# Designing a minibinder against a peptidase M15A domain

The surface covered by the binder was a patch of strands and neighbouring loops on a peptidase M15A C-terminal domain-containing protein. The strands presented glutamine, valine, leucine, tyrosine and proline, while the loops added arginine, serine and threonine.

Target sequence: MRLSPHFILAELTRSDTAAARGIDNTPGPAHLANLQRLAETLEKVRALLGQPMLISSGYRSPALNRAVGGSTTSDHSNGLAADFTSPRFGTVRQVCAAIQGSGIAFDQLIYEQGATEWVHLGIGTRMRRQVLSWSQARGYVPGIVKL

Starting minibinder, 78 residues: MTFQEKIERWYRAAERFIEGMPEKDRRRARRAVSAVLAHDDDVDTPDAFAAAVLRRFRKRGLTGYSQEQVANFRLDLR

Computed backbone of the complex, before any changes:
């Protein structure tokens, strides 16, 4: 199912963990509507970056969210968040800075610094334009900060 | 003031509060503040932020601060 010109449902629901563990990650009707809205936001990000985006996570069912250790992903469980990189544009930090400096509406933008780096972009109902950085050692810190 | 400007101010106030706590507690206290920023709903005012932080401190057994330190924390948020 195509959600927008550059984003299909499969890439926003694909999970190696779900496949490996037999976890159903099928979104319900309300989640599909949210994923369509998310894809519209991702199109604005793609247009801003001028480069493709690599989605690593989108919708997570409650079971999948538990399996990956996600305690912060109520937006993922509602189809309102995506994790991605855009390596042809630049580093994850540079992608975060570009989104923060844009007029794109969002709820949370997080510079995630785990074993690898990624962008978390959420469009939860509060639409705060909250910008955070995260690492295992530090937890969440306001702003785009190397931790 | 934007939401981002508020949370940056609140985070700095929380860091000053945590610096007044025993060193052994600071990592766990910082993690509690981190959780408020990322996960707590309806934290839109200085009073709501302070209440959320102190609730998570109590839940974690972090009590190495005085009522005067709490009052100063609340003033710093304004």
């Amino acid at each position: 199912m195509r959600l927008s010109p550059h984003f299909i449902l499969a890439e926003l629901t694909r999970s190696d963990t779900a496949a490996a563990r037999g976890i159903d990650n099928t979104p319900g009707p309300a989640h599909l509507a949210n994923l369509q809205r998310l894809a519209e936001t991702l199109e604005k990000v793609r247009a801003l970056l001028g480069q493709p985006m690599l989605i690593s996570s989108g919708y997570r069912s409650p079971a999948l969210n538990r399996a990956v250790g996600g305690s912060t992903t109520s937006d993922h469980s509602n189809g309102l968040a995506a994790d991605f990189t855009s390596p042809r544009f630049g580093t994850v930090r540079q992608v975060c800075a570009a989104i923060q400096g844009s007029g794109i509406a969002f709820d949370q933008l997080i510079y995630e610094q785990g074993a690898t780096e990624w962008v978390h972009l959420g469009i939860g109902t509060r639409m705060r334009r909250q910008v955070l950085s995260w690492s295992q050692a530090r937890g969440y810190v306001p702003g785009i900060v190397k931790l | 003031m934007t939401f981002q400007e508020k949370i940056e101010r609140w985070y700095r106030a929380a860091e000053r509060f945590i610096e007044g706590m025993p060193e052994k507690d600071r990592r766990r206290a910082r993690r509690a503040v981190s959780a408020v920023l990322a996960h707590d709903d309806d934290v839109d005012t200085p009073d709501a932020f302070a209440a959320a932080v102190l609730r998570r401190f109590r839940k974690r057994g972090l009590t190495g601060y005085s009522q005067e330190q709490v009052a100063n924390f609340r003033l710093d948020l304004r």

All structures and binding effects here came from computation and are not experimental findings.

The binder met this surface with its first two helices and the loop after them. Each round altered the parent sequence, meaning the best design up to that point, and was compared with it.

## Round 1: F3L, L37E and D40G

The binder's Phe3, in helix 1, had rested against target Arg128 and Gln130. Leu37, in helix 2, had contacted target Pro142 and hydrogen-bonded through its backbone to Gln130, while loop residue Asp40 had only grazed Arg126. Swapped into the parent sequence, the changes severely impaired predicted binding.

The variant could not be placed reliably on the target. A charge against nonpolar proline may have been costly, but the changes were not separated.

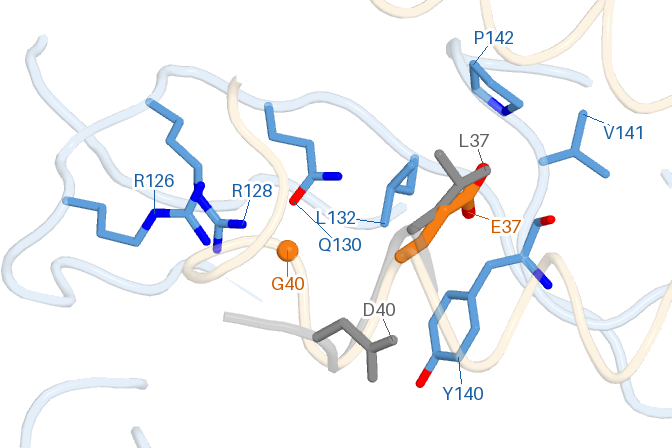
L37E and D40G near target Arg126, Gln130 and Pro142, overlaid on the parent's pose, with old side chains gray, new ones orange and target residues blue. The close-ups each come from a single predicted structure, whose polar contacts are dashed; the text follows the consensus of the predictions, so the two can differ.

## Round 2: F3Q and D42Y

Binder Phe3 had lain against target Arg128 and Gln130, and loop residue Asp42 had brushed Arg126. Relative to the parent sequence, the pair weakened the modelled association.

Gln3 only skimmed Arg128, and Tyr42 remained marginal to Arg126. Losing the ring's broad face was a plausible cause, though an acid near arginine had also gone.

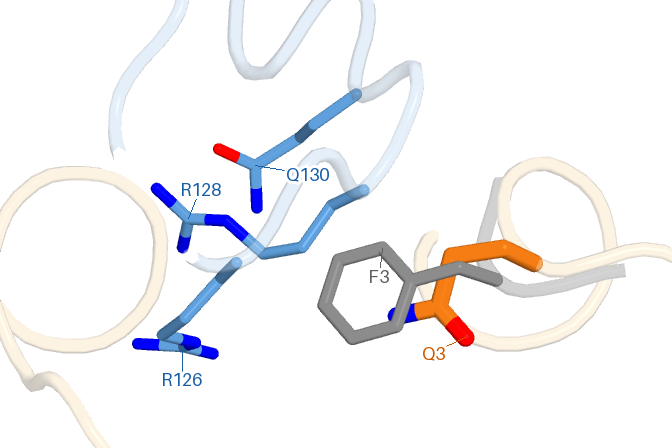
F3Q beside target Arg126, Arg128 and Gln130.

## Round 3: Y11F, H39Y and D41T

Binder Tyr11, in helix 1, had packed against target Val141 and Pro142. His39, in helix 2, had leaned on target Tyr140, and loop residue Asp41 had scarcely reached Arg126. The changes yielded a binder predicted to grip more firmly, and it became the parent sequence.

Phe11 kept the same nonpolar partners without needing a hydroxyl. Tyr39 reached target Ser71 and hydrogen-bonded to Tyr140, while the Thr41 backbone bonded to Arg126. Any of these could have contributed.

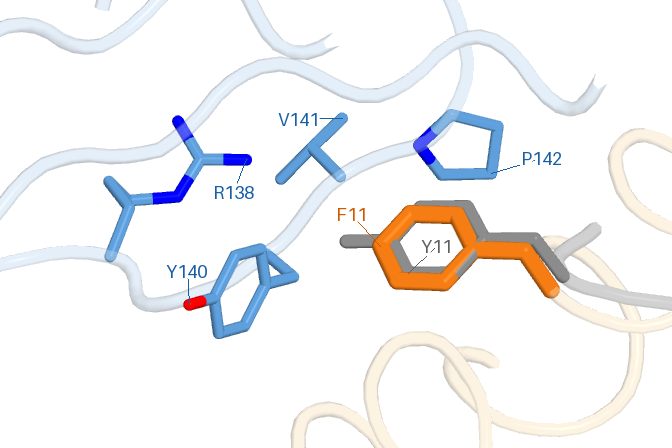
Y11F beside target Tyr140, Val141 and Pro142.

## Round 4: I7T and F11L

In helix 1, Ile7 had contacted target Gln130 and Pro142, and Phe11 had covered Val141 and Pro142. Together, the changes pushed predicted binding sharply downward.

No dependable binding geometry emerged. Both side chains shrank and one became polar, probably leaving the target's proline poorly covered.

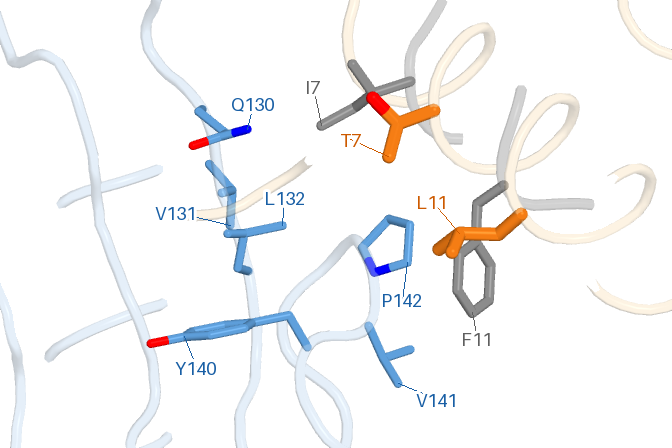
I7T and F11L near target Gln130, Val141 and Pro142.

## Round 5: E8D

Binder Glu8, in helix 1, had only glanced off target Pro142. Computed affinity after E8D was reduced.

Asp8 was just as peripheral, so contacts did not explain the loss. Aspartate suits helices less well than glutamate, which may have mattered.

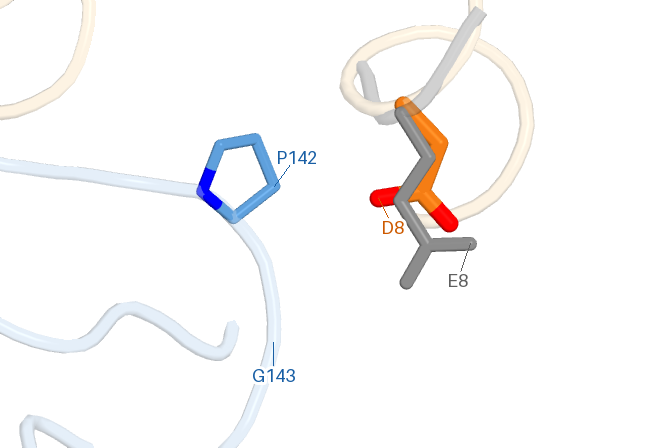
E8D near target Pro142 and Gly143.

## Round 6: F3T

The binder's Phe3 ring had spanned target Arg128 and Gln130. Introduced alone into the parent sequence, F3T greatly impaired predicted binding.

Thr3 touched Arg128 and hydrogen-bonded to its backbone but no longer reached Gln130. Elsewhere, binder Tyr39 settled against target Tyr140. Neither gain apparently compensated for the ring, whose flat face can lie along arginine and glutamine side chains.

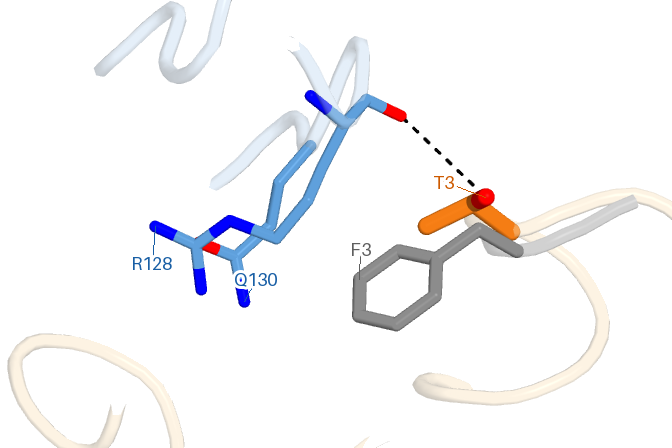
F3T beside target Arg128 and Gln130.

## Round 7: Q4M

Binder Gln4, in helix 1, had both contacted target Val131 and hydrogen-bonded to its backbone. Relative to the parent sequence, Q4M weakened the modelled association by a wide margin.

Met4 spread over target Gln130, Val131 and Pro142, but the hydrogen bond vanished and binder Ile7 lost Gln130. A strand's exposed backbone needs polar partners, and nonpolar contact was probably a poor substitute for the glutamine amide.

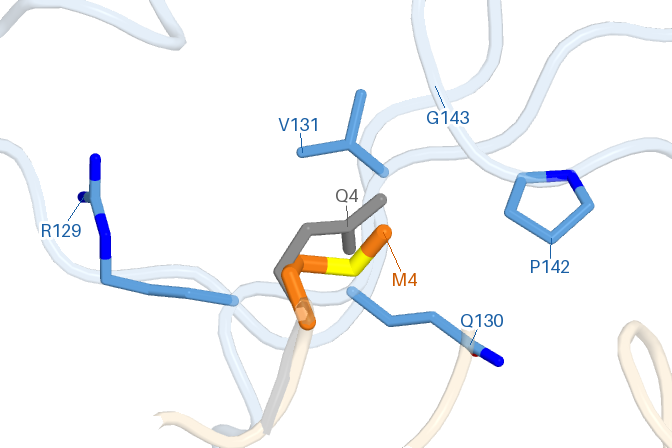
Q4M among target Gln130, Val131 and Pro142.

## Round 8: E8M, F11K and A38K

Binder Glu8 had grazed target Pro142, and Phe11 had covered Val141 and Pro142. Ala38, in helix 2, had sat against target Tyr140 with its backbone bonded to Gln108. The changes yielded a binder expected to grip far less firmly.

Its position on the target was uncertain. Long, charged lysines plausibly suited neither the nonpolar patch nor the close backbone approach, although no single change could be blamed.

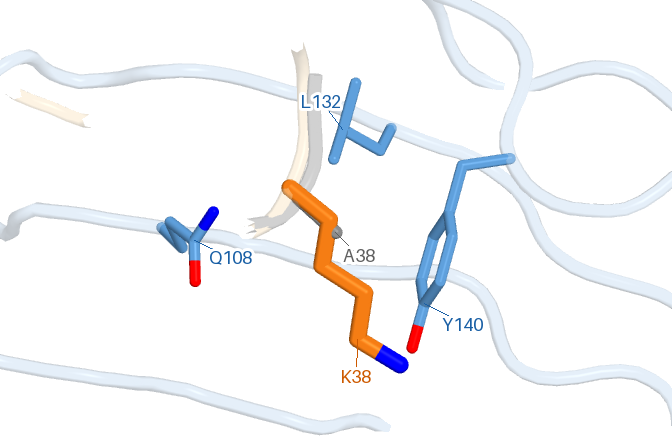
A38K near target Gln108, Leu132 and Tyr140, overlaid on the parent's pose.

## Round 9: F11M

Binder Phe11 had bridged target Val141 and Pro142. In the model, F11M drove binding steeply downward.

Met11 retained Pro142 but lost Val141, while binder Tyr39 gained packing against target Tyr140. Hydrophobicity alone seemed insufficient: both tyrosine and phenylalanine had spanned this patch, suggesting a need for a broad, rigid ring.

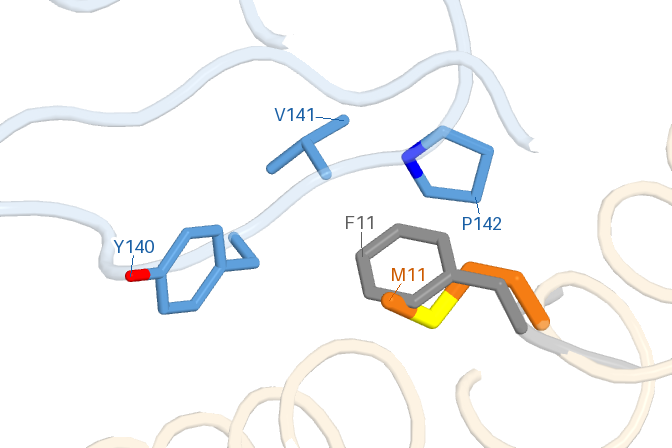
F11M beside target Tyr140, Val141 and Pro142.

## Round 10: F3Y, Y39E and D44N

Binder Phe3 had contacted target Arg128 and Gln130, and Tyr39 had touched Ser71 and bonded to Tyr140. Loop residue Asp44, salt-bridged to target Arg126 in the starting design, had only brushed it in this parent. Predicted affinity after the changes was reduced.

Tyr3 kept its packing and added a hydrogen bond to Gln130. Glu39 merely skimmed target Ser71 and Thr73, Asn44 found no stable partner, and the backbone bond to Arg126 moved from binder Thr41 to Asp40. The lost contacts made positions 39 and 44 the likelier causes.

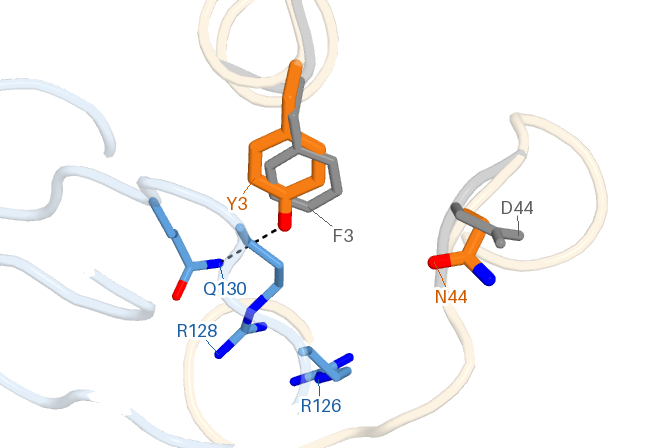
F3Y and D44N near target Arg126, Arg128 and Gln130.

## Round 11: F11Y, L37A and Y39F

Binder Phe11 had covered target Val141 and Pro142. Leu37 had nestled against Leu132 and Pro142, its backbone bonded to Gln130, and Tyr39 had engaged Ser71 and Tyr140. Placed in the parent sequence, the changes badly impaired modelled binding.

No trustworthy complex was obtained. The starting design had accommodated Tyr11, so suspicion fell more on the lost bulk of Leu37 or the lost hydroxyl of Tyr39.

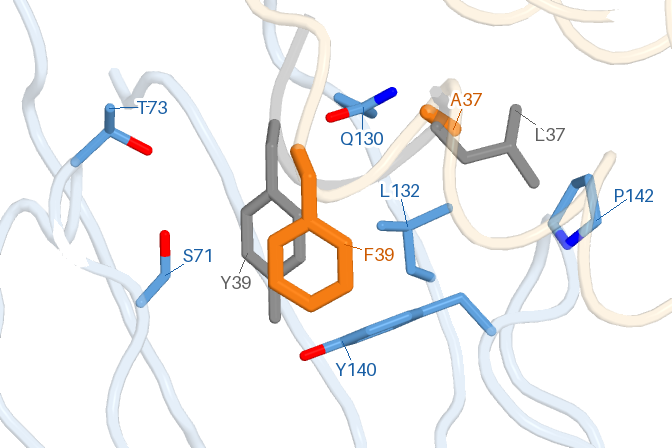
L37A and Y39F near target Ser71, Leu132, Tyr140 and Pro142.

## Round 12: A38D and Y39R

Binder Ala38 and Tyr39 had both met target Tyr140, with the former also bonding to Gln108 and the latter touching Ser71. Compared with the parent sequence, the pair greatly weakened the predicted association.

The binding arrangement was again unresolved. Charged groups are costly to remove from water, and this closely fitted region may have offered them no compensation.

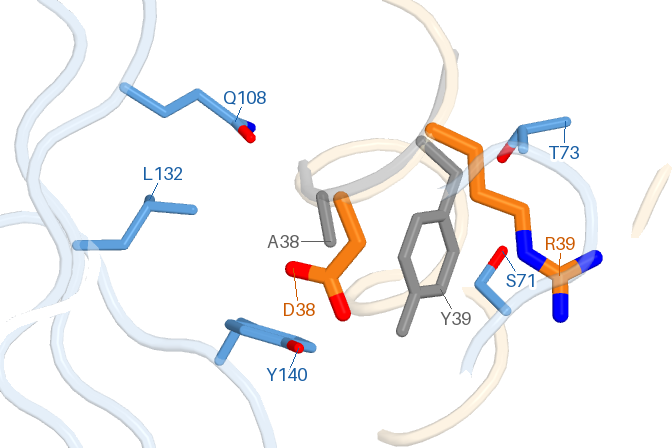
A38D and Y39R near target Ser71, Gln108 and Tyr140, overlaid on the parent's pose.

## Round 13: A38G

The methyl group of binder Ala38 had faced target Tyr140, and its backbone had bonded to Gln108. A38G yielded a binder computed to grip more firmly, and it was carried forward as the parent sequence.

Gly38 kept the backbone bond and gave up its own contact with Tyr140, against which binder Leu37 and Tyr39 now packed. Removing the methyl may have let these neighbours approach more closely. That reading also fitted the losses in variants carrying lysine or aspartate here.

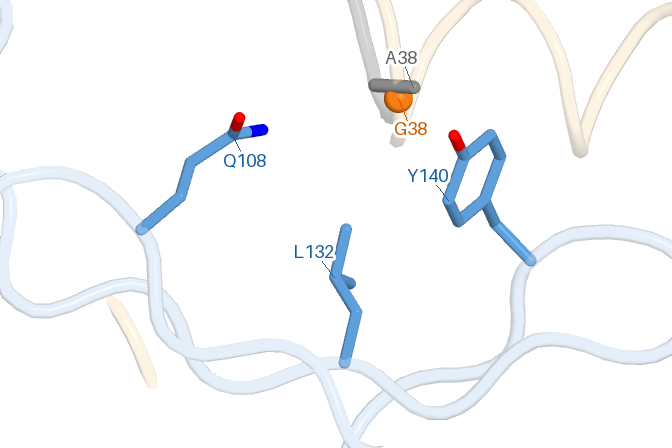
A38G beside target Gln108, Leu132 and Tyr140.

## Round 14: E8N and Y39E

Binder Glu8 had lightly touched target Pro142, while Tyr39 had rested on Ser71 and Tyr140. Taken together, the changes sent predicted binding far downward.

Asn8 stayed peripheral. Glu39 kept Ser71 and made a backbone bond to target Thr73, but lost Tyr140. Binder Val43 gained a backbone bond to target Arg126, and Ile7 lost Gln130. The missing ring probably hurt, and asparagine, like aspartate, may have unsettled helix 1.

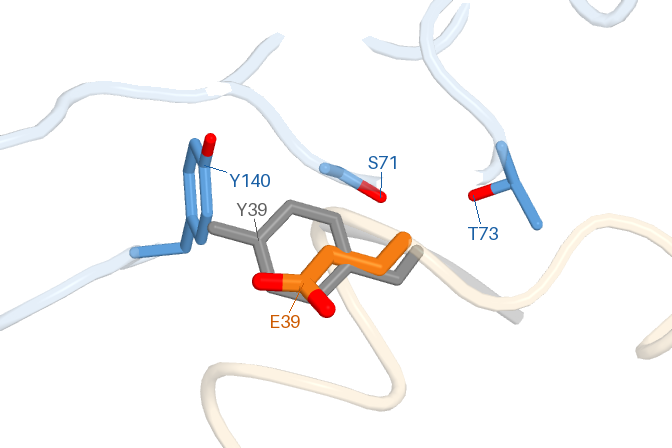
Y39E near target Ser71, Thr73 and Tyr140.

## Round 15: D40E and N72A

Binder Asp40, in the loop, had barely reached target Arg128, and Asn72, in helix 4, had made no lasting target contact. Expected affinity after the pair was improved, and this variant became the parent sequence.

Glu40 remained marginal and Ala72 stayed off the interface, so contacts did not account for the gain. Alanine's preference for helices was one possible explanation.

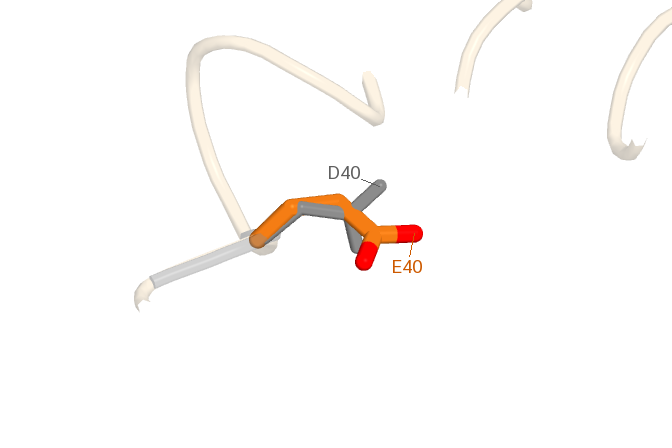
D40E, with no target residue close enough to be drawn.

## Round 16: F3Y

Binder Phe3 had continued to lie against target Arg128 and Gln130. Swapped into the parent sequence, F3Y left predicted binding about the same, so phenylalanine was retained.

Tyr3 kept both partners, suggesting that the ring mattered and the hydroxyl added little. This also argued against F3Y as the cause of the loss in round 10.

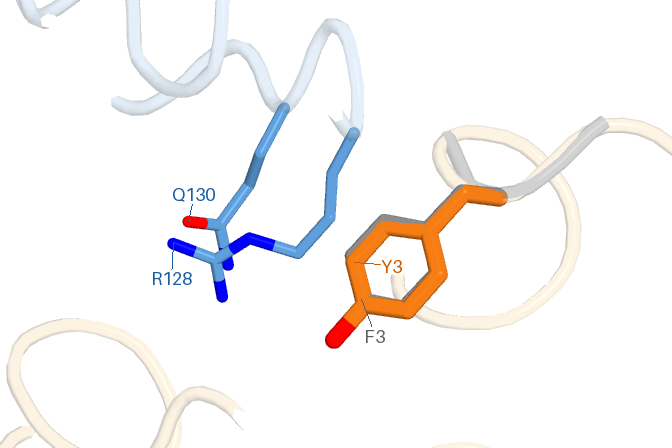
F3Y beside target Arg128 and Gln130.

## The final design

The best design came from round 15 and carried Y11F, A38G, H39Y, D40E, D41T and N72A. It was predicted to bind far better than the starting design, with a confidently modelled interface.

Final sequence: MTFQEKIERWFRAAERFIEGMPEKDRRRARRAVSAVLGYETDVDTPDAFAAAVLRRFRKRGLTGYSQEQVAAFRLDLR

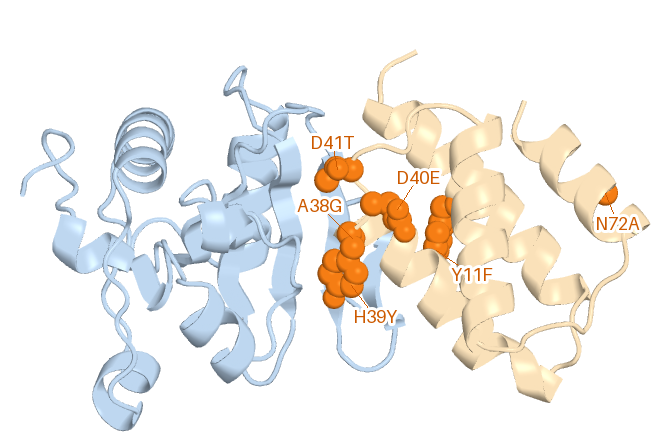
The final complex, with the target pale blue, the binder pale orange and side chains that differ from the start as orange spheres.

## What this target wanted from a binder

In helix 1, the predictions favored phenylalanine or tyrosine at position 3 against target Arg128 and Gln130, glutamine at 4 to bond with the Val131 backbone, and a ring at 11 across Val141 and Pro142. Changes that tested these positions singly gave the clearest evidence. Glutamate was preferred to aspartate at 8, despite little contact.

In helix 2, they favored glycine at 38, its backbone bonded to target Gln108, flanked by Leu37 and Tyr39 against target Tyr140. Support for those neighbours, and for Ile7 against target Pro142, came from combined changes. Binder Ser34 also bonded to the Tyr140 backbone but was never varied. In the final model, the loop engaged target Arg126 through the Thr41 backbone and salt bridges from Asp42 and Asp44.

The predictions argued against small or flexible replacements for the rings at 3 and 11, against trading the hydrogen bond at 4 for nonpolar contact and, less directly, against charges at positions 37 to 39.